# Fitting a minibinder to a VapC45 PIN-like domain

How do you cover a surface that mixes oily side chains, aromatic rings and charges? Burying the nonpolar parts is generally favorable, but polar groups that lose their water need new partners. That was the problem posed by this largely helical site on a VapC45 PIN-like domain-containing protein from the Bacteroidota/Chlorobiota group.

Target sequence: MEIFLDENLSEYVADAFNSLNKGYFRDVQVFSTKVKFGKGAPDEEIIPEIGQISGILVTQDVNIHRMKLQYNLCSKFNLGIFFLALPKDQNKHWEIVKLLVNNWKEIIHRSEKEKKPFAFRIRVRGKMEKL

Starting 77-residue minibinder: SEEEEIQRELRELREEAEHEGAEVLAAAFAAVAERDARLGRDGIEFSEENIDYLLRKLDAQQRVADARLAEFARERQ

The predicted pose of the binder on its target:
């Protein structure tokens, strides 16, 4: 299972979750899209590549237009996507990482269980919402 | 310009804090896995206790990072 973290997350975060996966989720590898595809690579280039390997994308829901594009590309290229829904207005690295820590087991569980394409929204509180 | 230099220094401080936070997280992951191994667990259980521990480590590191940024701001008054 290959999980790609959006460019808004530090590549060091991907390395940290790979360390977790060696102990608890051994068949899961985490990649940084910034490292793998370069800074600023458009979703139209990234998402088809992830879809070719039946991968998973974890991204933020920063605006409705980008979310609609990513959702449509997810459906077209047959991948799984998780949208992290954070309180508006603050690019908060720490809140993203904490949300990932809180939800990592469920991200992997849903990625193993759900038929692609799929989309979920992850909020600070409550269960994941299938879109 | 001086404004550009200030913004560059702020960006560098944030990037350093993010890297240090990821290192703290990786070390905390290793500690949790070692503890579970000593307790005879198979290492696939990612419990609420483990999550709470990791969140506390991240909160502490965030406070260190915020303090550094606040000190940088005071020094440039």
């Amino acid at each position: 299972m290959e999980i790609f973290l959006d460019e808004n997350l530090s590549e060091y975060v991907a390395d940290a979750f790979n360390s977790l996966n060696k102990g608890y989720f051994r068949d899961v590898q985490v990649f940084s899209t910034k490292v793998k595809f370069g800074k600023g690579a458009p979703d139209e280039e990234i998402i088809p590549e992830i879809g070719q390997i039946s991968g998973i994308l974890v991204t933020q829901d920063v605006n409705i237009h980008r979310m609609k594009l990513q959702y449509n590309l997810c459906s077209k290229f047959n991948l799984g996507i998780f949208f992290l829904a954070l309180p508006k207005d603050q690019n908060k690295h720490w809140e993203i990482v904490k949300l990932l820590v809180n939800n990592w087991k469920e991200i992997i569980h849903r990625s193993e269980k759900e038929k692609k394409p799929f989309a979920f929204r992850i909020r600070v509180r409550g269960k994941m919402e299938k879109l | 310009s001086e404004e550009e230099e200030i913004q560059r220094e702020l960006r560098e401080l944030r990037e350093e804090a993010e890297h240090e936070g990821a290192e703290v997280l990786a070390a905390a992951f290793a500690a949790v896995a070692e503890r579970d191994a000593r307790l005879g667990r198979d290492g696939i259980e990612f419990s609420e206790e483990n999550i709470d521990y990791l969140l506390r480590k991240l909160d502490a590191q965030q406070r260190v990072a915020d303090a550094r940024l606040a000190e940088f701001a005071r020094e440039r008054q």

Every structure and binding outcome described here was computed rather than measured. In each round, a script made one or two swaps in the best binder so far, called the reference.

## Round 1: p.Ala17Leu/p.Ala33Ile

Together, these swaps in the binder's first helix were predicted to strengthen binding. Ala33 had rested against target Tyr24, and the larger isoleucine also reached target Leu20 and Gly23, while position 17 only grazed target Trp94 before and after. Better nonpolar coverage was a plausible cause, although neither swap was tested alone. Both were kept.

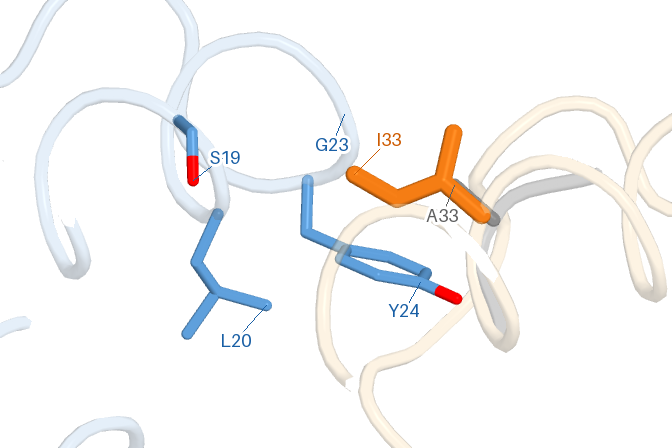
The p.Ala33Ile swap near target Leu20, Gly23 and Tyr24, with the old side chain gray, the new one orange and target residues blue. Each close-up shows one of several predicted models, with close polar atoms joined by dashes; the text goes by what most predictions agree on, which may be fewer bonds.

## Round 2: p.His19Arg

Predicted binding hardly moved, and the reference stayed. Arginine lay against target Tyr12 as histidine had, suggesting that either could cover this ring from the first helix. A new hydrogen bond between binder Gln62 and target Glu95 brought no evident benefit.

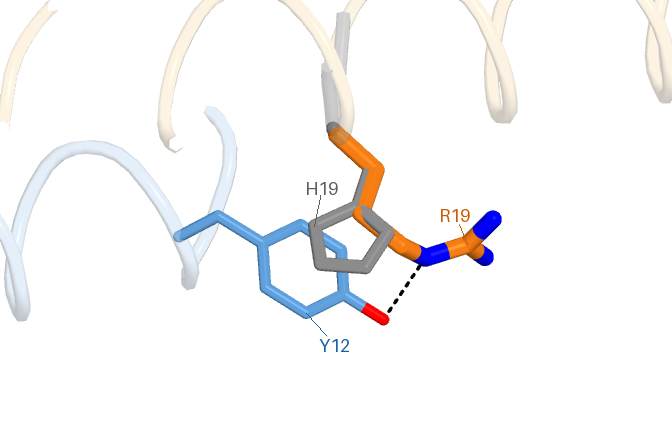
The p.His19Arg swap beside target Tyr12.

## Round 3: p.Glu18Gln

The predicted effect was neutral, so the swap was dropped. Glutamate and its uncharged counterpart both leaned on target His93, which suggested that this first-helix contact depended little on charge.

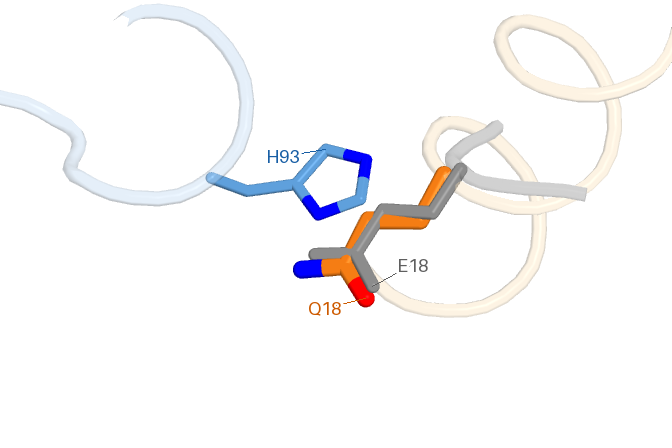
The p.Glu18Gln swap beside target His93.

## Round 4: p.Asp42Gly/p.Ile51Val

This pair had a positive predicted effect and entered the reference. Loop position 42 had no lasting target contact in either form. On the second helix, the smaller valine touched target Asn102 as isoleucine had, and binder Gln62 gained a hydrogen bond to target Glu95. That bond had also appeared without benefit, so the contacts left the gain unexplained.

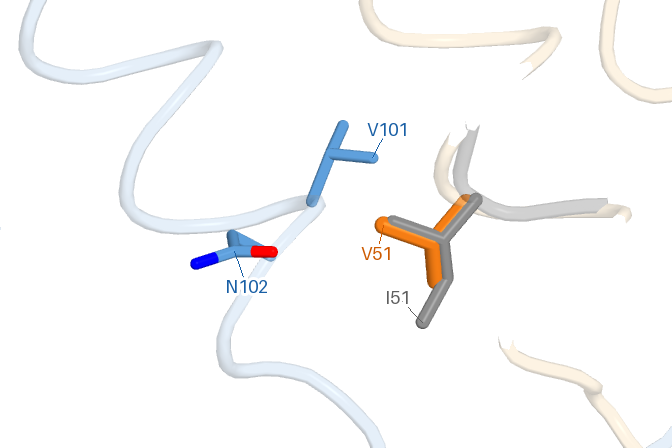
The p.Ile51Val swap near target Val101 and Asn102.

## Round 5: p.His19Leu/p.Val51Lys

These swaps were predicted to weaken binding and were discarded. Leu19 still met target Tyr12. Lys51 kept the contact with target Asn102, hydrogen-bonded to its backbone and reached neighboring Val101. Stripping water from lysine's charge may have cost more than those contacts returned, though Leu19 could also have been responsible.

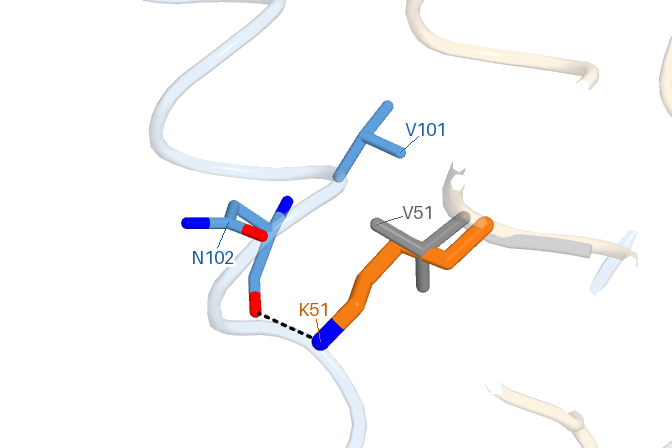
The p.Val51Lys swap near target Val101 and Asn102.

## Round 6: p.Gly21Gln/p.Gln62Glu

The predicted effect was negative, and neither swap stayed. On the first helix, Gly21 had only brushed target Trp94, whereas glutamine pressed against target Trp94 and Val97 and hydrogen-bonded to His93. On the second, Glu62 formed a salt bridge with target Lys98, but lost the Trp94 packing and faced a like charge in target Glu95, formerly a hydrogen-bond partner. Crowding at 21 or repulsion at 62 could have outweighed the gains.

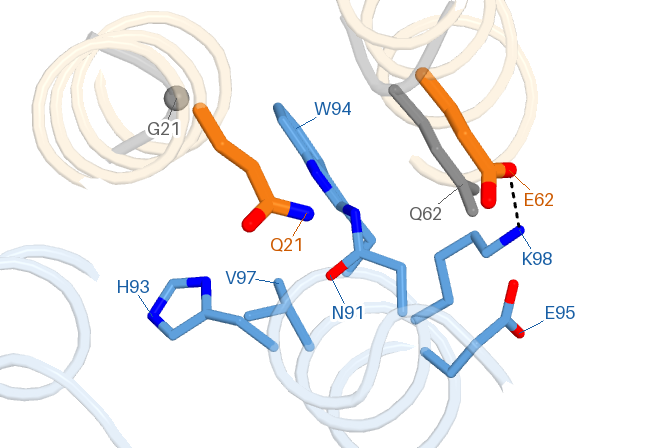
The p.Gly21Gln/p.Gln62Glu swaps near target His93, Trp94, Glu95, Val97 and Lys98.

## Round 7: p.Leu25Met/p.Phe29Tyr

Predicted binding weakened with this first-helix pair, leaving the reference unchanged. Met25 extended leucine's contact with target Ala16 to Phe17 and Val97. Tyr29 held on to target Ala16 and Leu20 but lost Phe17, and binder Val51 slipped off target Asn102. Tyrosine's hydroxyl may have suited this oily patch poorly, but its effect was not separated from methionine's.

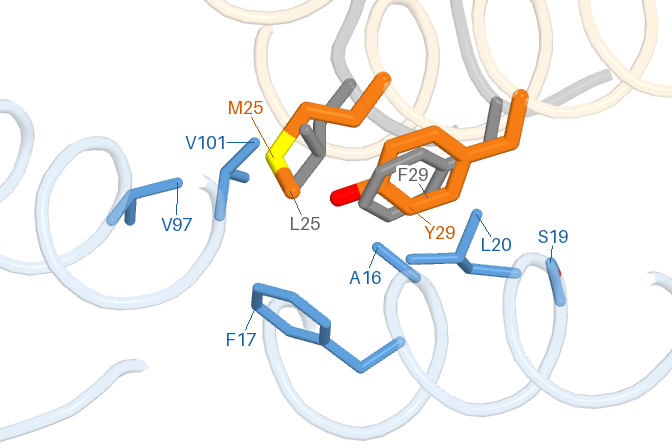
The p.Leu25Met/p.Phe29Tyr swaps near target Ala16, Phe17, Leu20 and Val97.

## Round 8: p.Ile33Leu/p.Asp36His

This combination had a negative predicted effect and was set aside. Leu33 covered target Gly23 and Tyr24 like isoleucine, and also touched Leu20. Further along the first helix, His36 replaced aspartate's hydrogen bond to target Tyr24 with simple packing, and binder Val32 lost its backbone hydrogen bond to that tyrosine. Losing those polar partners seemed a likely cost.

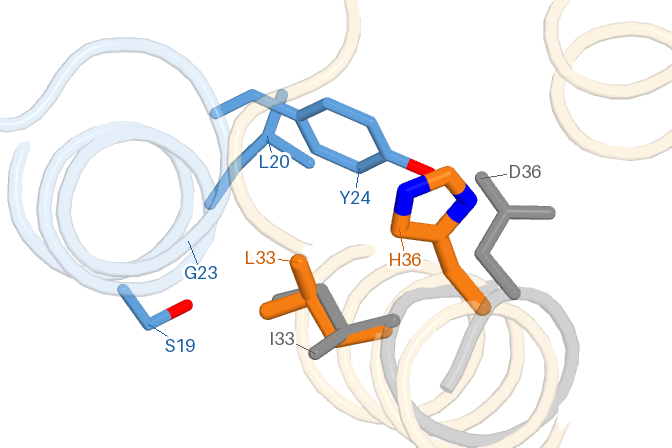
The p.Ile33Leu/p.Asp36His swaps near target Leu20, Gly23 and Tyr24.

## Round 9: p.Leu54Val

Shortening this second-helix side chain was predicted to strengthen binding, and valine joined the reference. Both residues sat against target Val101, while binder Leu58 actually lost contact with target Val97 and Val101. The helix may have settled more comfortably, but the contacts did not explain the improvement.

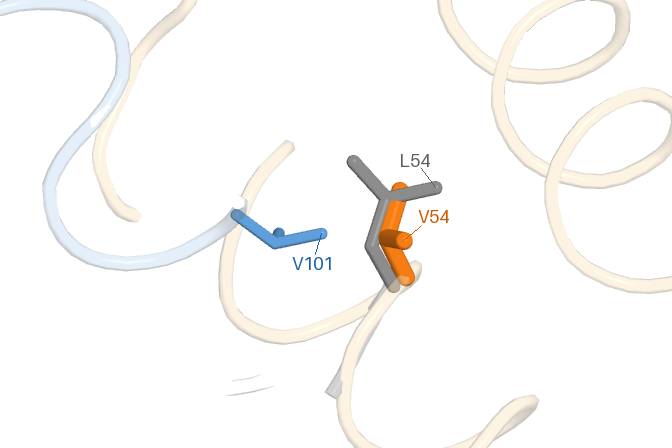
The p.Leu54Val swap beside target Val101.

## Round 10: p.Glu18Thr/p.Ala22Lys

The pair was predicted to weaken binding and was dropped. The shorter Thr18 scarcely reached target His93, where glutamate had packed. Lys22 retained alanine's contact with target Tyr12 and hydrogen-bonded to target Ser10, but binder His19 and Ala26 parted from target Tyr12 and Ala16, respectively. The first helix may have been less well seated.

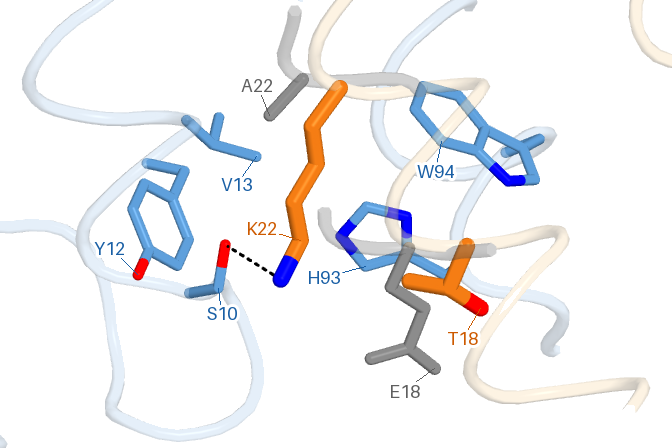
The p.Glu18Thr/p.Ala22Lys swaps near target Ser10, Tyr12 and His93.

## Round 11: p.Gln62Glu

Alone, this swap left predicted binding about the same and was not kept. Glutamate stayed against target Trp94 and turned the hydrogen bond with target Lys98 into a salt bridge, perhaps offset by repulsion from target Glu95. This cast suspicion on p.Gly21Gln in round 6, although the reference had since changed.

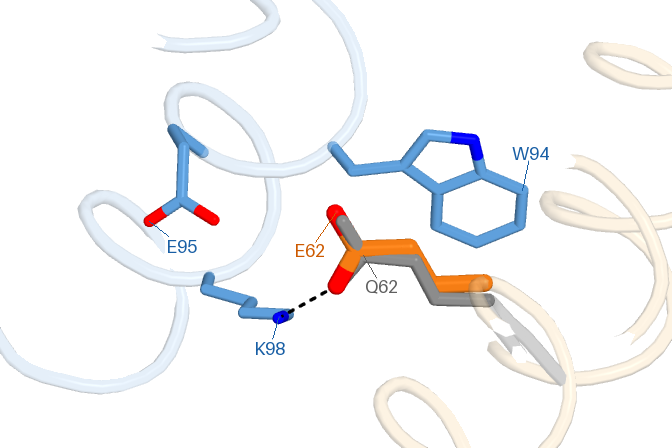
The p.Gln62Glu swap near target Trp94, Glu95 and Lys98.

## Round 12: p.Gln62Arg

The opposite charge also had a neutral predicted effect, so glutamine remained. Arginine touched target Asn91 and Trp94 and formed a salt bridge with Glu95, but sat close to the positive Lys98. Between these opposite target charges, attraction and repulsion apparently balanced for either sign.

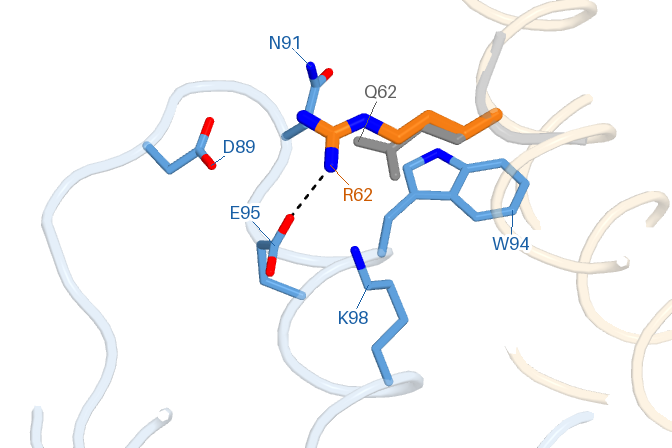
The p.Gln62Arg swap near target Asn91, Trp94, Glu95 and Lys98.

## Round 13: p.Leu25Lys

This swap was predicted to weaken binding severely and was rejected. Leu25 had nestled among target Ala16, Phe17 and Val97. With lysine, the binder could not be placed reliably, so its new contacts were unknown. A charge was probably too costly to bury in that nonpolar patch.

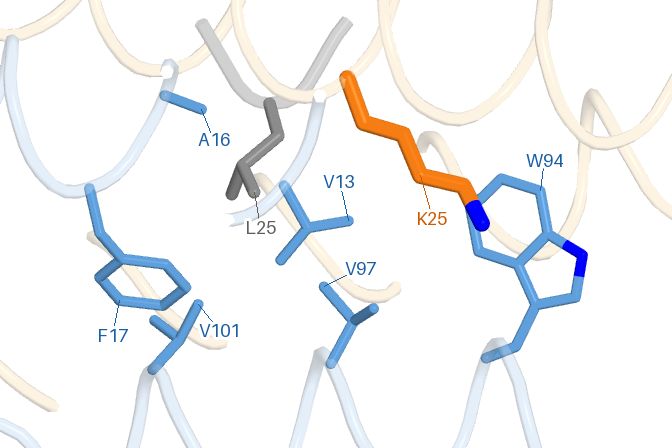
The p.Leu25Lys variant laid onto the reference's pose, near target Ala16, Phe17 and Val97.

## Round 14: p.Glu18Gln

On the updated reference, this swap again made no appreciable predicted difference, and glutamate stayed. Glutamine preserved the packing against target His93, consistent with reach mattering more than charge here.

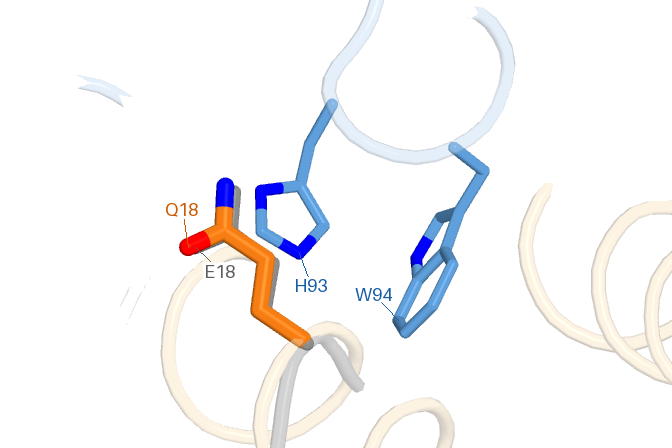
The p.Glu18Gln swap near target His93 and Trp94.

## Round 15: p.Asp36Ala/p.Glu45Leu

The predicted effect was negative, and the reference held. Ala36 gave up the hydrogen bond to target Tyr24, which also lost its contacts with binder Val32 and Ile33. In the loop, Leu45 traded a salt bridge with target Lys105 for packing against Tyr24. Extra contacts from binder Ala22 and Phe46 apparently could not repay the polar losses, though either swap might have dominated.

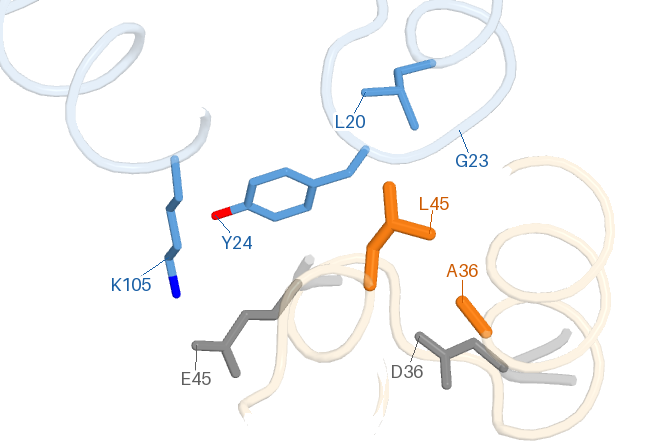
The p.Asp36Ala/p.Glu45Leu swaps near target Tyr24 and Lys105.

## Round 16: p.Ala22Ile

Predicted binding was essentially unchanged, and alanine was retained. Isoleucine reached target Val13 as well as Tyr12, but binder His19 and Ala26 lost their respective contacts with target Tyr12 and Ala16. The added bulk seemed to exchange one area of packing for another.

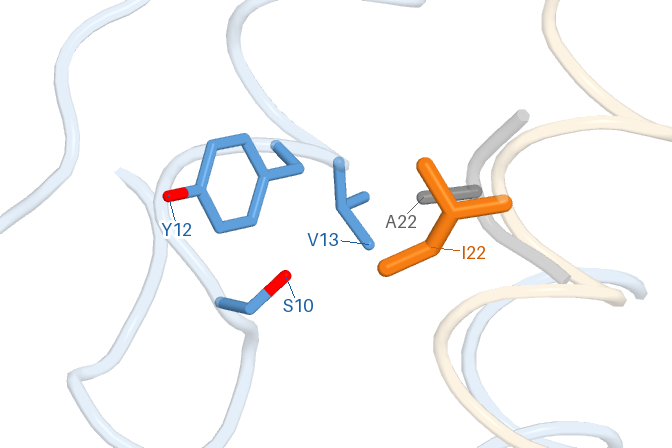
The p.Ala22Ile swap near target Tyr12 and Val13.

## What this target wants

The best design came from round 9 and carried p.Ala17Leu/p.Ala33Ile/p.Asp42Gly/p.Ile51Val/p.Leu54Val. Its interface was confidently modelled, and its predicted binding was far stronger than that of the starting design.

Final sequence: SEEEEIQRELRELREELEHEGAEVLAAAFAAVIERDARLGRGGIEFSEENVDYVLRKLDAQQRVADARLAEFARERQ

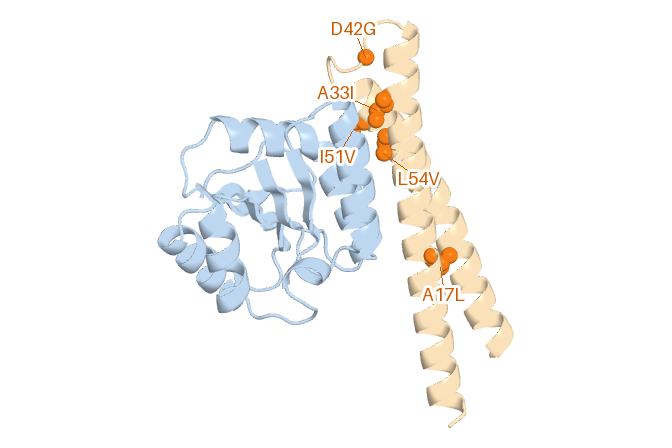
The final complex, with the target pale blue, the binder pale orange and side chains that differ from the start as orange spheres.

The predictions favored a nonpolar center, with binder Leu25 and Phe29 together covering target Ala16, Phe17, Leu20, Val97 and Val101. Around target Tyr24, they favored packing from binder Ile33 and Phe46, plus hydrogen bonds from Asp36, Asn50 and the Val32 backbone.

On the binder's second helix, compact valine was preferred at 54 and, as part of a pair, at 51. Binder Leu55 and Leu58 lay against target Lys98, while binder Gln61 and Gln62 covered target Trp94. Salt bridges joined binder Glu45 and Asp59 to target Lys105 and Lys98.

Above all, the predictions argued against lysine at binder position 25. Paired swaps gave softer warnings against removing Asp36 or Glu45, shortening Glu18, enlarging Gly21, or placing tyrosine at 29 or lysine at 22 or 51. Neither charge helped at 62, and added contacts alone were a poor guide to stronger predicted binding.